The surface that the binder covered combined one face of a helix, a run of neighbouring strands and the loop leading from the helix into one of them. It belonged to a DUF1659 domain-containing protein from Anoxybacillus, and the binder was an antibody Fv made of heavy-chain (HC) and light-chain (LC) variable domains. All structures and outcomes described here were computed, and none was measured.

Target sequence: MIQRSQLRLTFEVGVTETGKPMYKNKTYVIKPNATESSLVSVAQALASLQSAPLVHVYRTDVHVLGE

Starting binder: VH: QVQLQESGPGLVKPSQTLSLTCSFSGFSLSTGATRVGWIRQPSGKGLEWLAHISASGAIYYNPSLKSRLTISKDTSKNQVSLKITSVTAADTAVYFCARGGQKGYAFSSWGQGTLVTVSS VL: DIQMTQSTSSLSASVGDRVTITCRASQSIFFLLNWYQQKPGKAVKLLIYWGSSLESGVPSRFSGSGSGTDYTLTISSLQQEDFATYFCQQSWGAIYTFGQGTKLEIK

Computed backbone of the complex, before any changes:
Amino acid sequence: MIQRSQLRLTFEVGVTETGKPMYKNKTYVIKPNATESSLVSVAQALASLQSAPLVHVYRTDVHVLGE
Amino acid sequence: QVQLQESGPGLVKPSQTLSLTCSFSGFSLSTGATRVGWIRQPSGKGLEWLAHISASGAIYYNPSLKSRLTISKDTSKNQVSLKITSVTAADTAVYFCARGGQKGYAFSSWGQGTLVTVSS
Amino acid sequence: DIQMTQSTSSLSASVGDRVTITCRASQSIFFLLNWYQQKPGKAVKLLIYWGSSLESGVPSRFSGSGSGTDYTLTISSLQQEDFATYFCQQSWGAIYTFGQGTKLEIK
């Protein structure tokens, strides 16, 4: 069963001295039963409020394994 | 009103460097999530993304072509440039520039394209 | 490198038909999938962004669906002006890949 779920958004926020992209992650605790359609809507809304472009979206689920 | 226009040499000889300029209006490449990218299409074939540069100055290249590509921007002139070194006949294509932004980096506005032919 | 596969290279249909075009990614791209329309002599047009969001000015007969690896573009009632080539494109990780394209032809 899922113990904990998180939504992680990665934004491109700048460049290094050598010209490589720099990233910033924003992570949100979510309900384990959150639907993908709900996560898409939330991610799109959050990205629309940022000046930095959205590069990655992840869902991370921590499972209780046993027995 | 967002507009983009490509300009290029039309004809380039093999082994030379292909230089392209995208001139745009109706947006700025100095802040926000905006990016400008280059996509090409050989005759009768699909679309191939080449590179893009973001408002932050972050640069992304197609990994298969990275060693031959250089993208840069001049935000004061509303221009983005692309250079492709050591061209061959395989680089003959229509070259497009396009604007991407908050919409999942979708290219929301495209230029009409400019044909570049690599021929001796 | 994320490969985008449009398994159908061409599709014949009649005006009024419901048409679906499919696109598969070699890994999950979550919702970072866009659809484009290309007609000869015209600028490439964005139809759908972020998997299912309709671009402004695009007719409501166009819709996108899918998540993870499998995506579809649907035209609910095909019109004369919809005969074109359709491309999917992923933008995960800011490294872009297009599908090979699907040409939609009049039957």

Numbering runs sequentially along each chain, not by an antibody scheme, and residues without HC or LC belong to the target. At the start, the heavy chain gathered around E12, P21, Y23 and the loop at P53. The light chain lay across the helix from E36 to A47 and the strand from V55 to Y58. Each variant was built from, and compared with, the best design so far, called the baseline.

The first swap, HC S56->L, replaced a CDR-H2 serine that hydrogen-bonded to E12. By prediction, it left the binder holding the target about as tightly. The leucine only grazed V13, G14 and V15, and LC S67 lost its packing against E36, so the serine's bond appeared dispensable or easily offset. The baseline was kept.

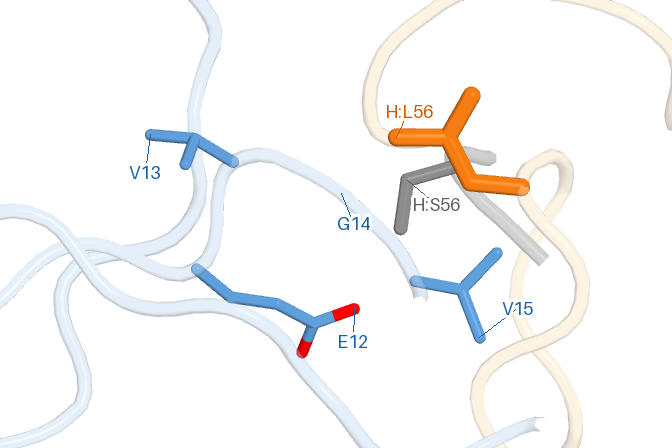
HC S56->L beside E12, V13, G14 and V15, with the old side chain gray, the new one orange and target residues blue. These views use one predicted model apiece and draw its polar contacts as dashes; the text counts only contacts that most of the models share.

LC W50->S exchanged the CDR-L2 tryptophan that rested against Q44 and A47 on the helix. This made for a far worse predicted binder, which could not be placed reliably on the target. A serine presumably covered too little of the surface that the broad indole ring had shielded.

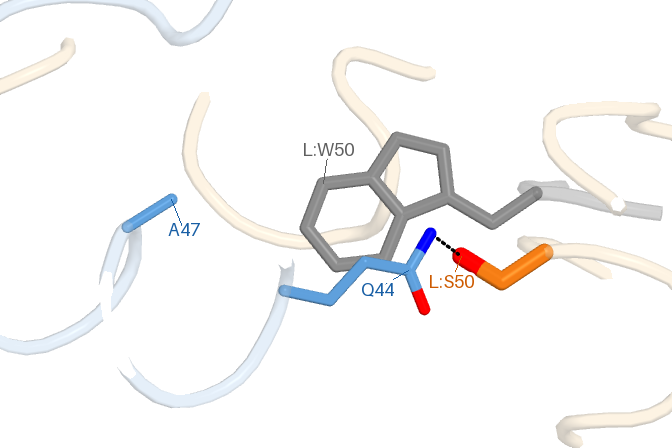
LC W50->S, shown with Q44 and A47.

HC A58->S added a hydroxyl to a CDR-H2 alanine nestled against E12 and P21. Computed against the baseline, the outcome was negative for binding. No dependable complex emerged, but a polar group may have been costly to bury beside the proline ring.

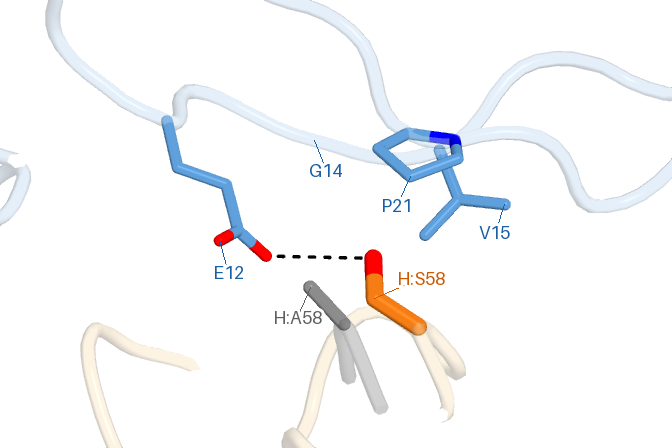
HC A58->S near E12, G14, V15 and P21.

HC Y60->R replaced a CDR-H2 tyrosine that hydrogen-bonded to E12 and Y23 while lying against E12 and P21. Modelled target engagement was greatly reduced, and the binding geometry became uncertain. Although arginine could in principle pair with E12, charge apparently did not substitute for a rigid ring with a well-placed hydroxyl.

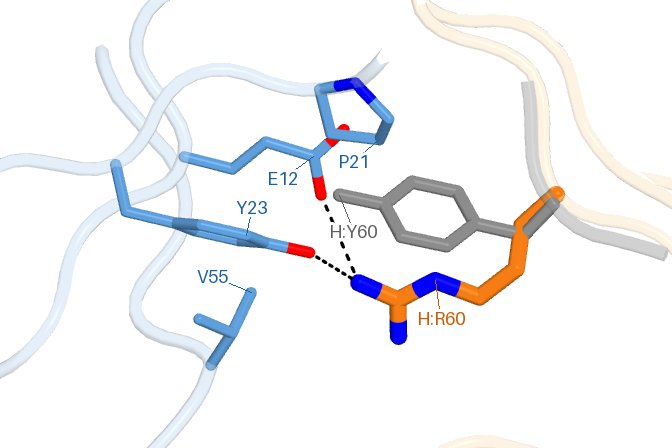
HC Y60->R among E12, P21, Y23 and V55.

LC W50->N put an amide in place of the indole over Q44 and A47. Predicted binding strength seemed lower than for the baseline. The variant had no trustworthy placement, though asparagine, like serine, was probably too small and polar for this helix face.

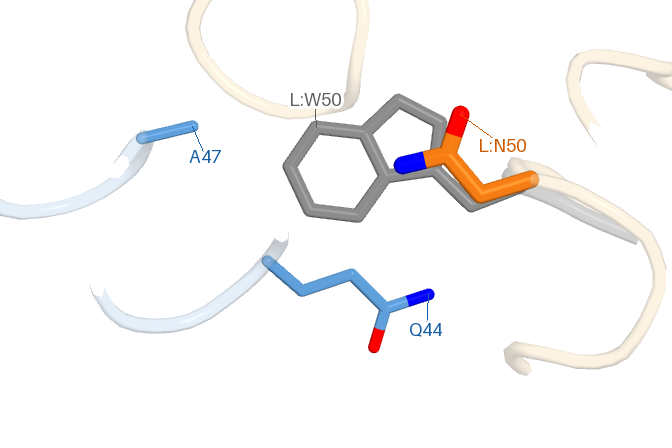
LC W50->N with Q44 and A47, the variant laid onto the earlier design's pose.

LC G93->E gave a side chain to the CDR-L3 glycine whose backbone hydrogen-bonded to that of V55. The swap was a large predicted loss for binding and left the complex unresolved. Such close backbone pairing may have allowed little room for a side chain, particularly a charged one.

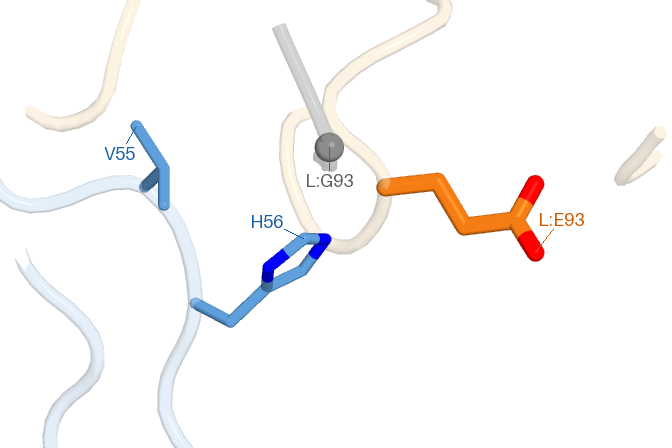
LC G93->E next to V55 and H56.

HC Q102->Y altered a CDR-H3 glutamine that had no consistent contact with the target. The prediction had the binder holding far less tightly, with no settled orientation. The glutamine's contacts did not explain this, although a bulky ring might have disturbed the loop.

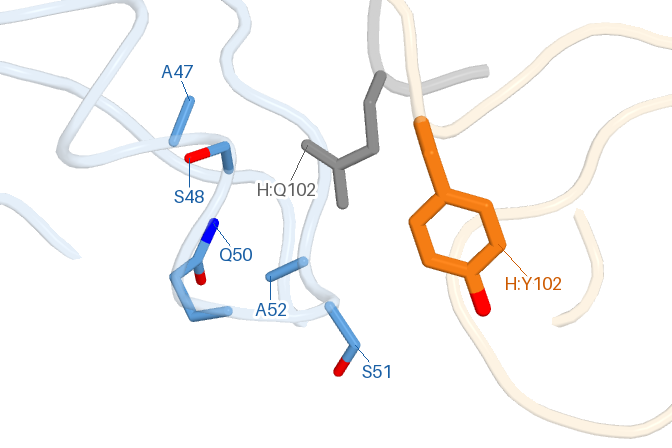
HC Q102->Y alongside A47, S48, Q50, S51 and A52.

The next variant combined HC A33->G, HC R35->N and LC S91->D. The alanine had leaned on P53, the arginine had formed a salt bridge with E12, and the serine had brushed V55. Together the swaps made for a far worse predicted binder, whose contacts could not be read reliably. Losing the charge pair was a plausible cause, but no swap was tested alone.

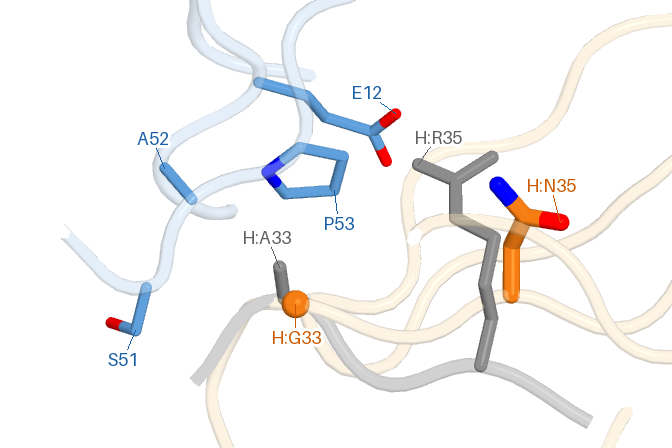
HC A33->G and HC R35->N with E12, S51, A52 and P53.

HC Y60->T shortened the residue that had bridged E12 and Y23 and covered P21. Relative to the baseline, the computed outcome was strongly negative for binding, and no clear pose was found. Threonine kept a hydroxyl but probably lacked the reach to use it in the same way.

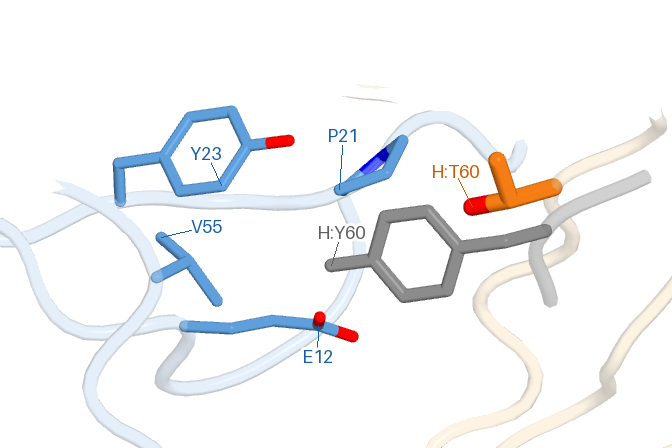
HC Y60->T, drawn with E12, P21, Y23 and V55.

HC G32->Y, LC W50->Y and LC G93->Y were made together. The original residues had, respectively, skimmed S51, covered Q44 and A47, and paired with the V55 backbone. Predicted engagement fell sharply, and the arrangement of the complex was uncertain. Rings in place of glycines could have crowded the interface, though the separate effects remained unknown.

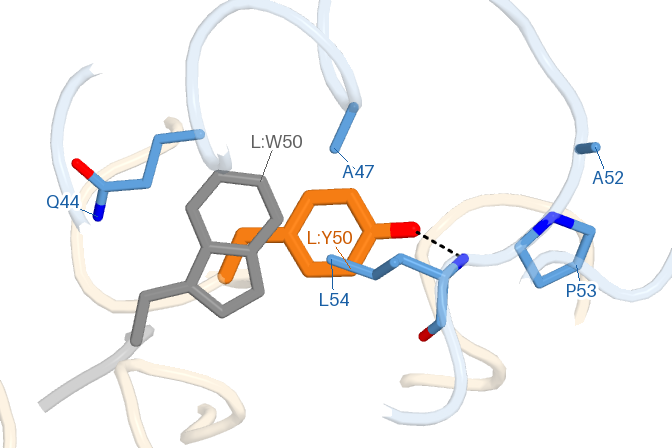
LC W50->Y near Q44, A47, A52, P53 and L54.

HC Y60->N offered an amide where the tyrosine had met E12, P21 and Y23. Computed binding strength appeared lower than the baseline's, again without a reliable structure. Arginine, threonine and asparagine can all form hydrogen bonds, so their shared result suggested that the ring's shape and reach mattered.

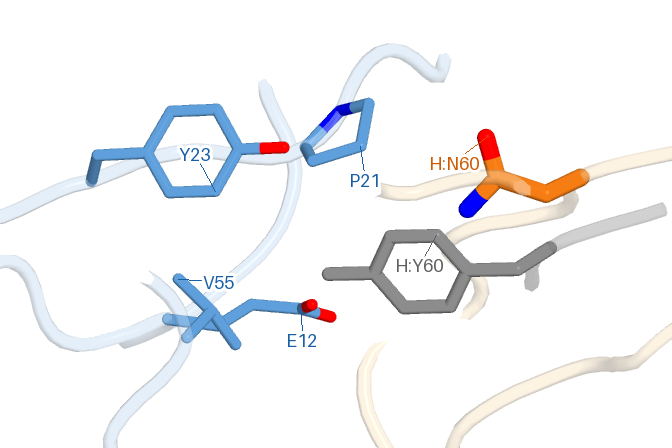
HC Y60->N beside E12, P21, Y23 and V55.

LC L32->S changed a CDR-L1 leucine in only glancing contact with V55. It was a large loss for modelled binding, and the binder found no definite position. So light a contact hardly explained the result; the leucine may have supported the aromatic residues around it. The starting design was still the baseline.

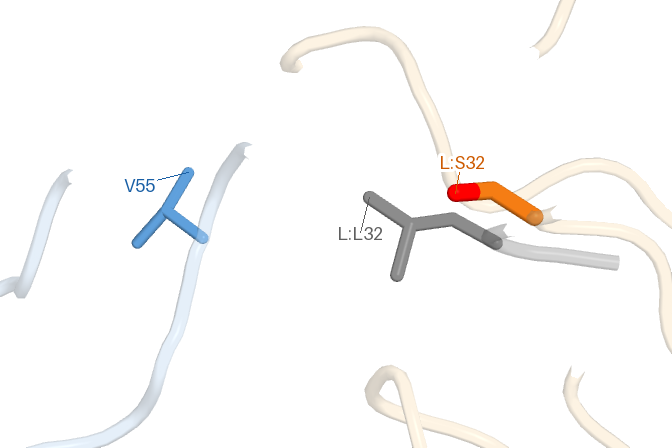
LC L32->S and the target's V55.

HC Y105->I replaced a CDR-H3 tyrosine lying across P53, L54 and V55. The binder was predicted to hold the target more tightly, and this variant became the baseline. The isoleucine itself made no persistent contact, but LC W92 gained a hydrogen bond to the V57 backbone. The benefit may therefore have been indirect, through a small resettling of the interface.

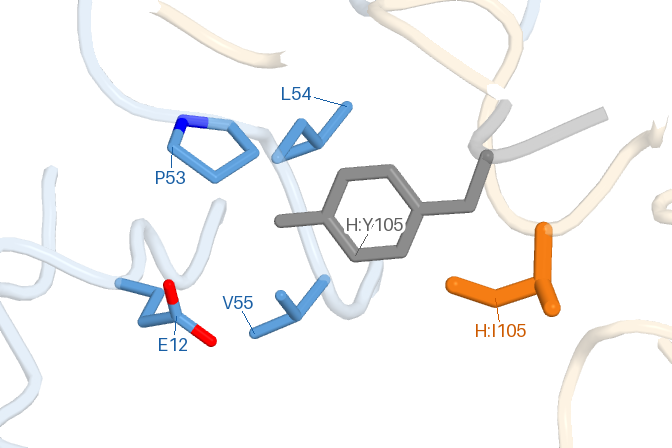
HC Y105->I with E12, P53, L54 and V55.

HC A33->G, HC Q102->N and LC W92->G followed as one variant. The alanine had touched P53, the glutamine had no regular partner, and the tryptophan had rested on H56 while bonding to the V57 backbone. The combination made for a worse predicted binder and was not kept. HC N102 bonded to the Q50 backbone and met P53, the LC G92 backbone bonded to H56, and LC L32 settled against H56, while HC G33 only grazed S51 and P53. The new contacts perhaps failed to repay the lost packing and added flexibility of the glycines.

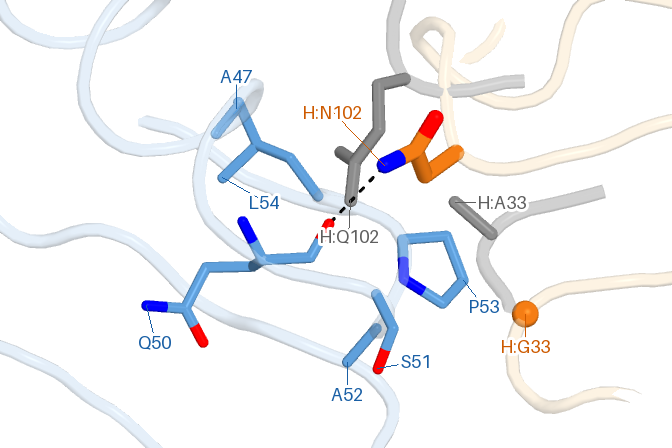
HC Q102->N and HC A33->G near A47 and the stretch from Q50 to L54.

HC A33->M lengthened the CDR-H1 side chain that sat against P53. The computed outcome was positive for binding, and the swap joined HC I105 in the baseline. Methionine reached E12 and A52 as well as P53, while HC Q102 came to rest on S51. LC W92 traded its hydrogen bond to V57 for packing, and HC S54 lost its bond to E12. A flexible nonpolar chain probably filled space that alanine had left open.

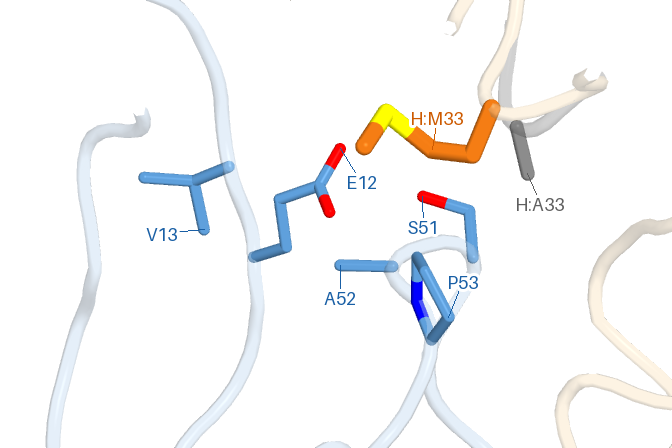
HC A33->M with E12, V13, S51, A52 and P53, the old binder laid onto the new pose.

HC Q102->N, made alone, shortened the glutamine that now touched S51. Predicted engagement was comparable to that of the baseline, which stayed as it was. The asparagine bonded to the backbones of Q50 and S51 and lay against P53, while HC M33 exchanged its E12 contact for S51. The new bonds may merely have replaced ones otherwise made with water.

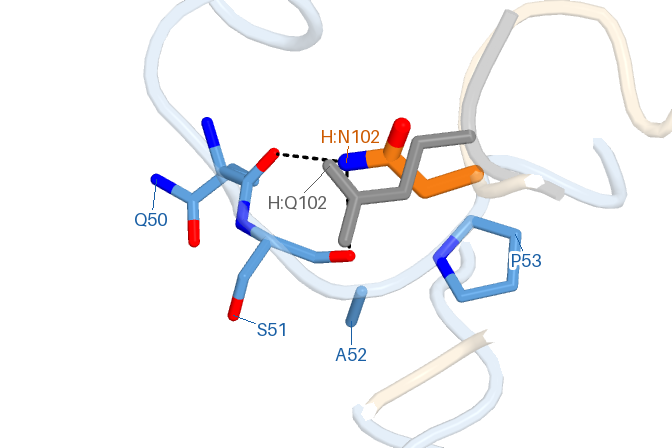
HC Q102->N beside Q50, S51, A52 and P53.

Another variant combined HC S56->R, HC Q102->N and HC I105->Y. In the baseline, the serine had lightly touched E12, G14 and V15, the glutamine had met S51, and the isoleucine by then rested on P53. Predicted binding strength was higher, and all three swaps were carried forward. HC R56 hydrogen-bonded to the backbones of E12 and V13 and lay over G14. The restored HC Y105 covered P53 and V55, HC N102 made no lasting contact, and HC M33 again shifted from E12 to S51. Arginine's long reach to backbone carbonyls was a plausible contributor, but the gain could be assigned only to the combination.

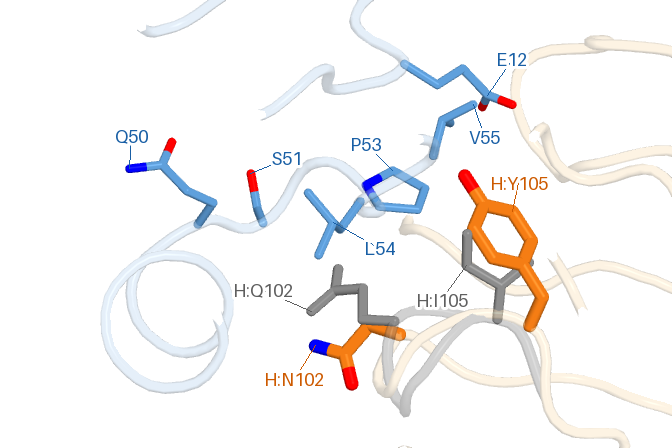
HC I105->Y and HC Q102->N with E12, Q50, S51, P53, L54 and V55.

That variant was the best overall, with a confidently modelled interface and far better predicted binding than the start. Its net changes were HC A33->M, HC S56->R and HC Q102->N.

Final binder: VH: QVQLQESGPGLVKPSQTLSLTCSFSGFSLSTGMTRVGWIRQPSGKGLEWLAHISARGAIYYNPSLKSRLTISKDTSKNQVSLKITSVTAADTAVYFCARGGNKGYAFSSWGQGTLVTVSS VL: DIQMTQSTSSLSASVGDRVTITCRASQSIFFLLNWYQQKPGKAVKLLIYWGSSLESGVPSRFSGSGSGTDYTLTISSLQQEDFATYFCQQSWGAIYTFGQGTKLEIK

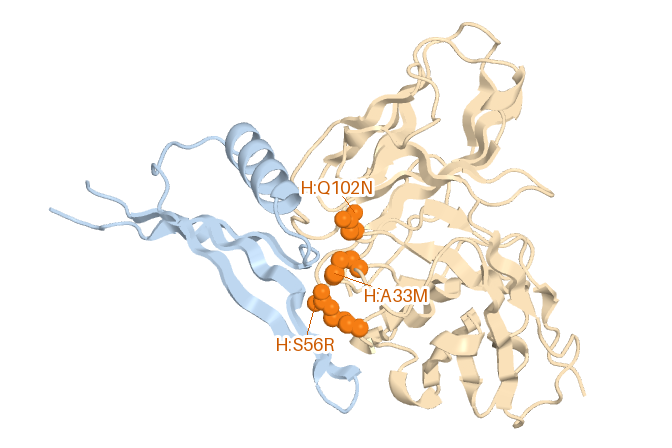
The whole final complex, with the target pale blue, the binder pale orange and the side chains that differ from the start as orange spheres.

Around E12, the predictions favored an aromatic hydrogen-bonding residue at HC Y60 and a small nonpolar one at HC A58, with the HC R35 salt bridge retained. The best design also reached the strand backbone with HC R56, whose separate value was untested. Over the loop from S51 to P53, they favored the longer nonpolar HC M33. HC position 102 accepted either amide, and HC position 105 carried isoleucine in one improved design and tyrosine in another.

On the helix, the predictions favored the large ring of LC W50, accompanied by the untested LC F30 and LC F31. Along the strand from V55 to Y58, the best design kept aromatic LC W92 and backbone-pairing LC G93, with hydrophobic LC L32 nearby. The predictions argued against small polar residues at LC positions 32 and 50, serine at HC position 58, glutamate at LC position 93, tyrosine at HC position 102 and removal of the ring from HC Y60.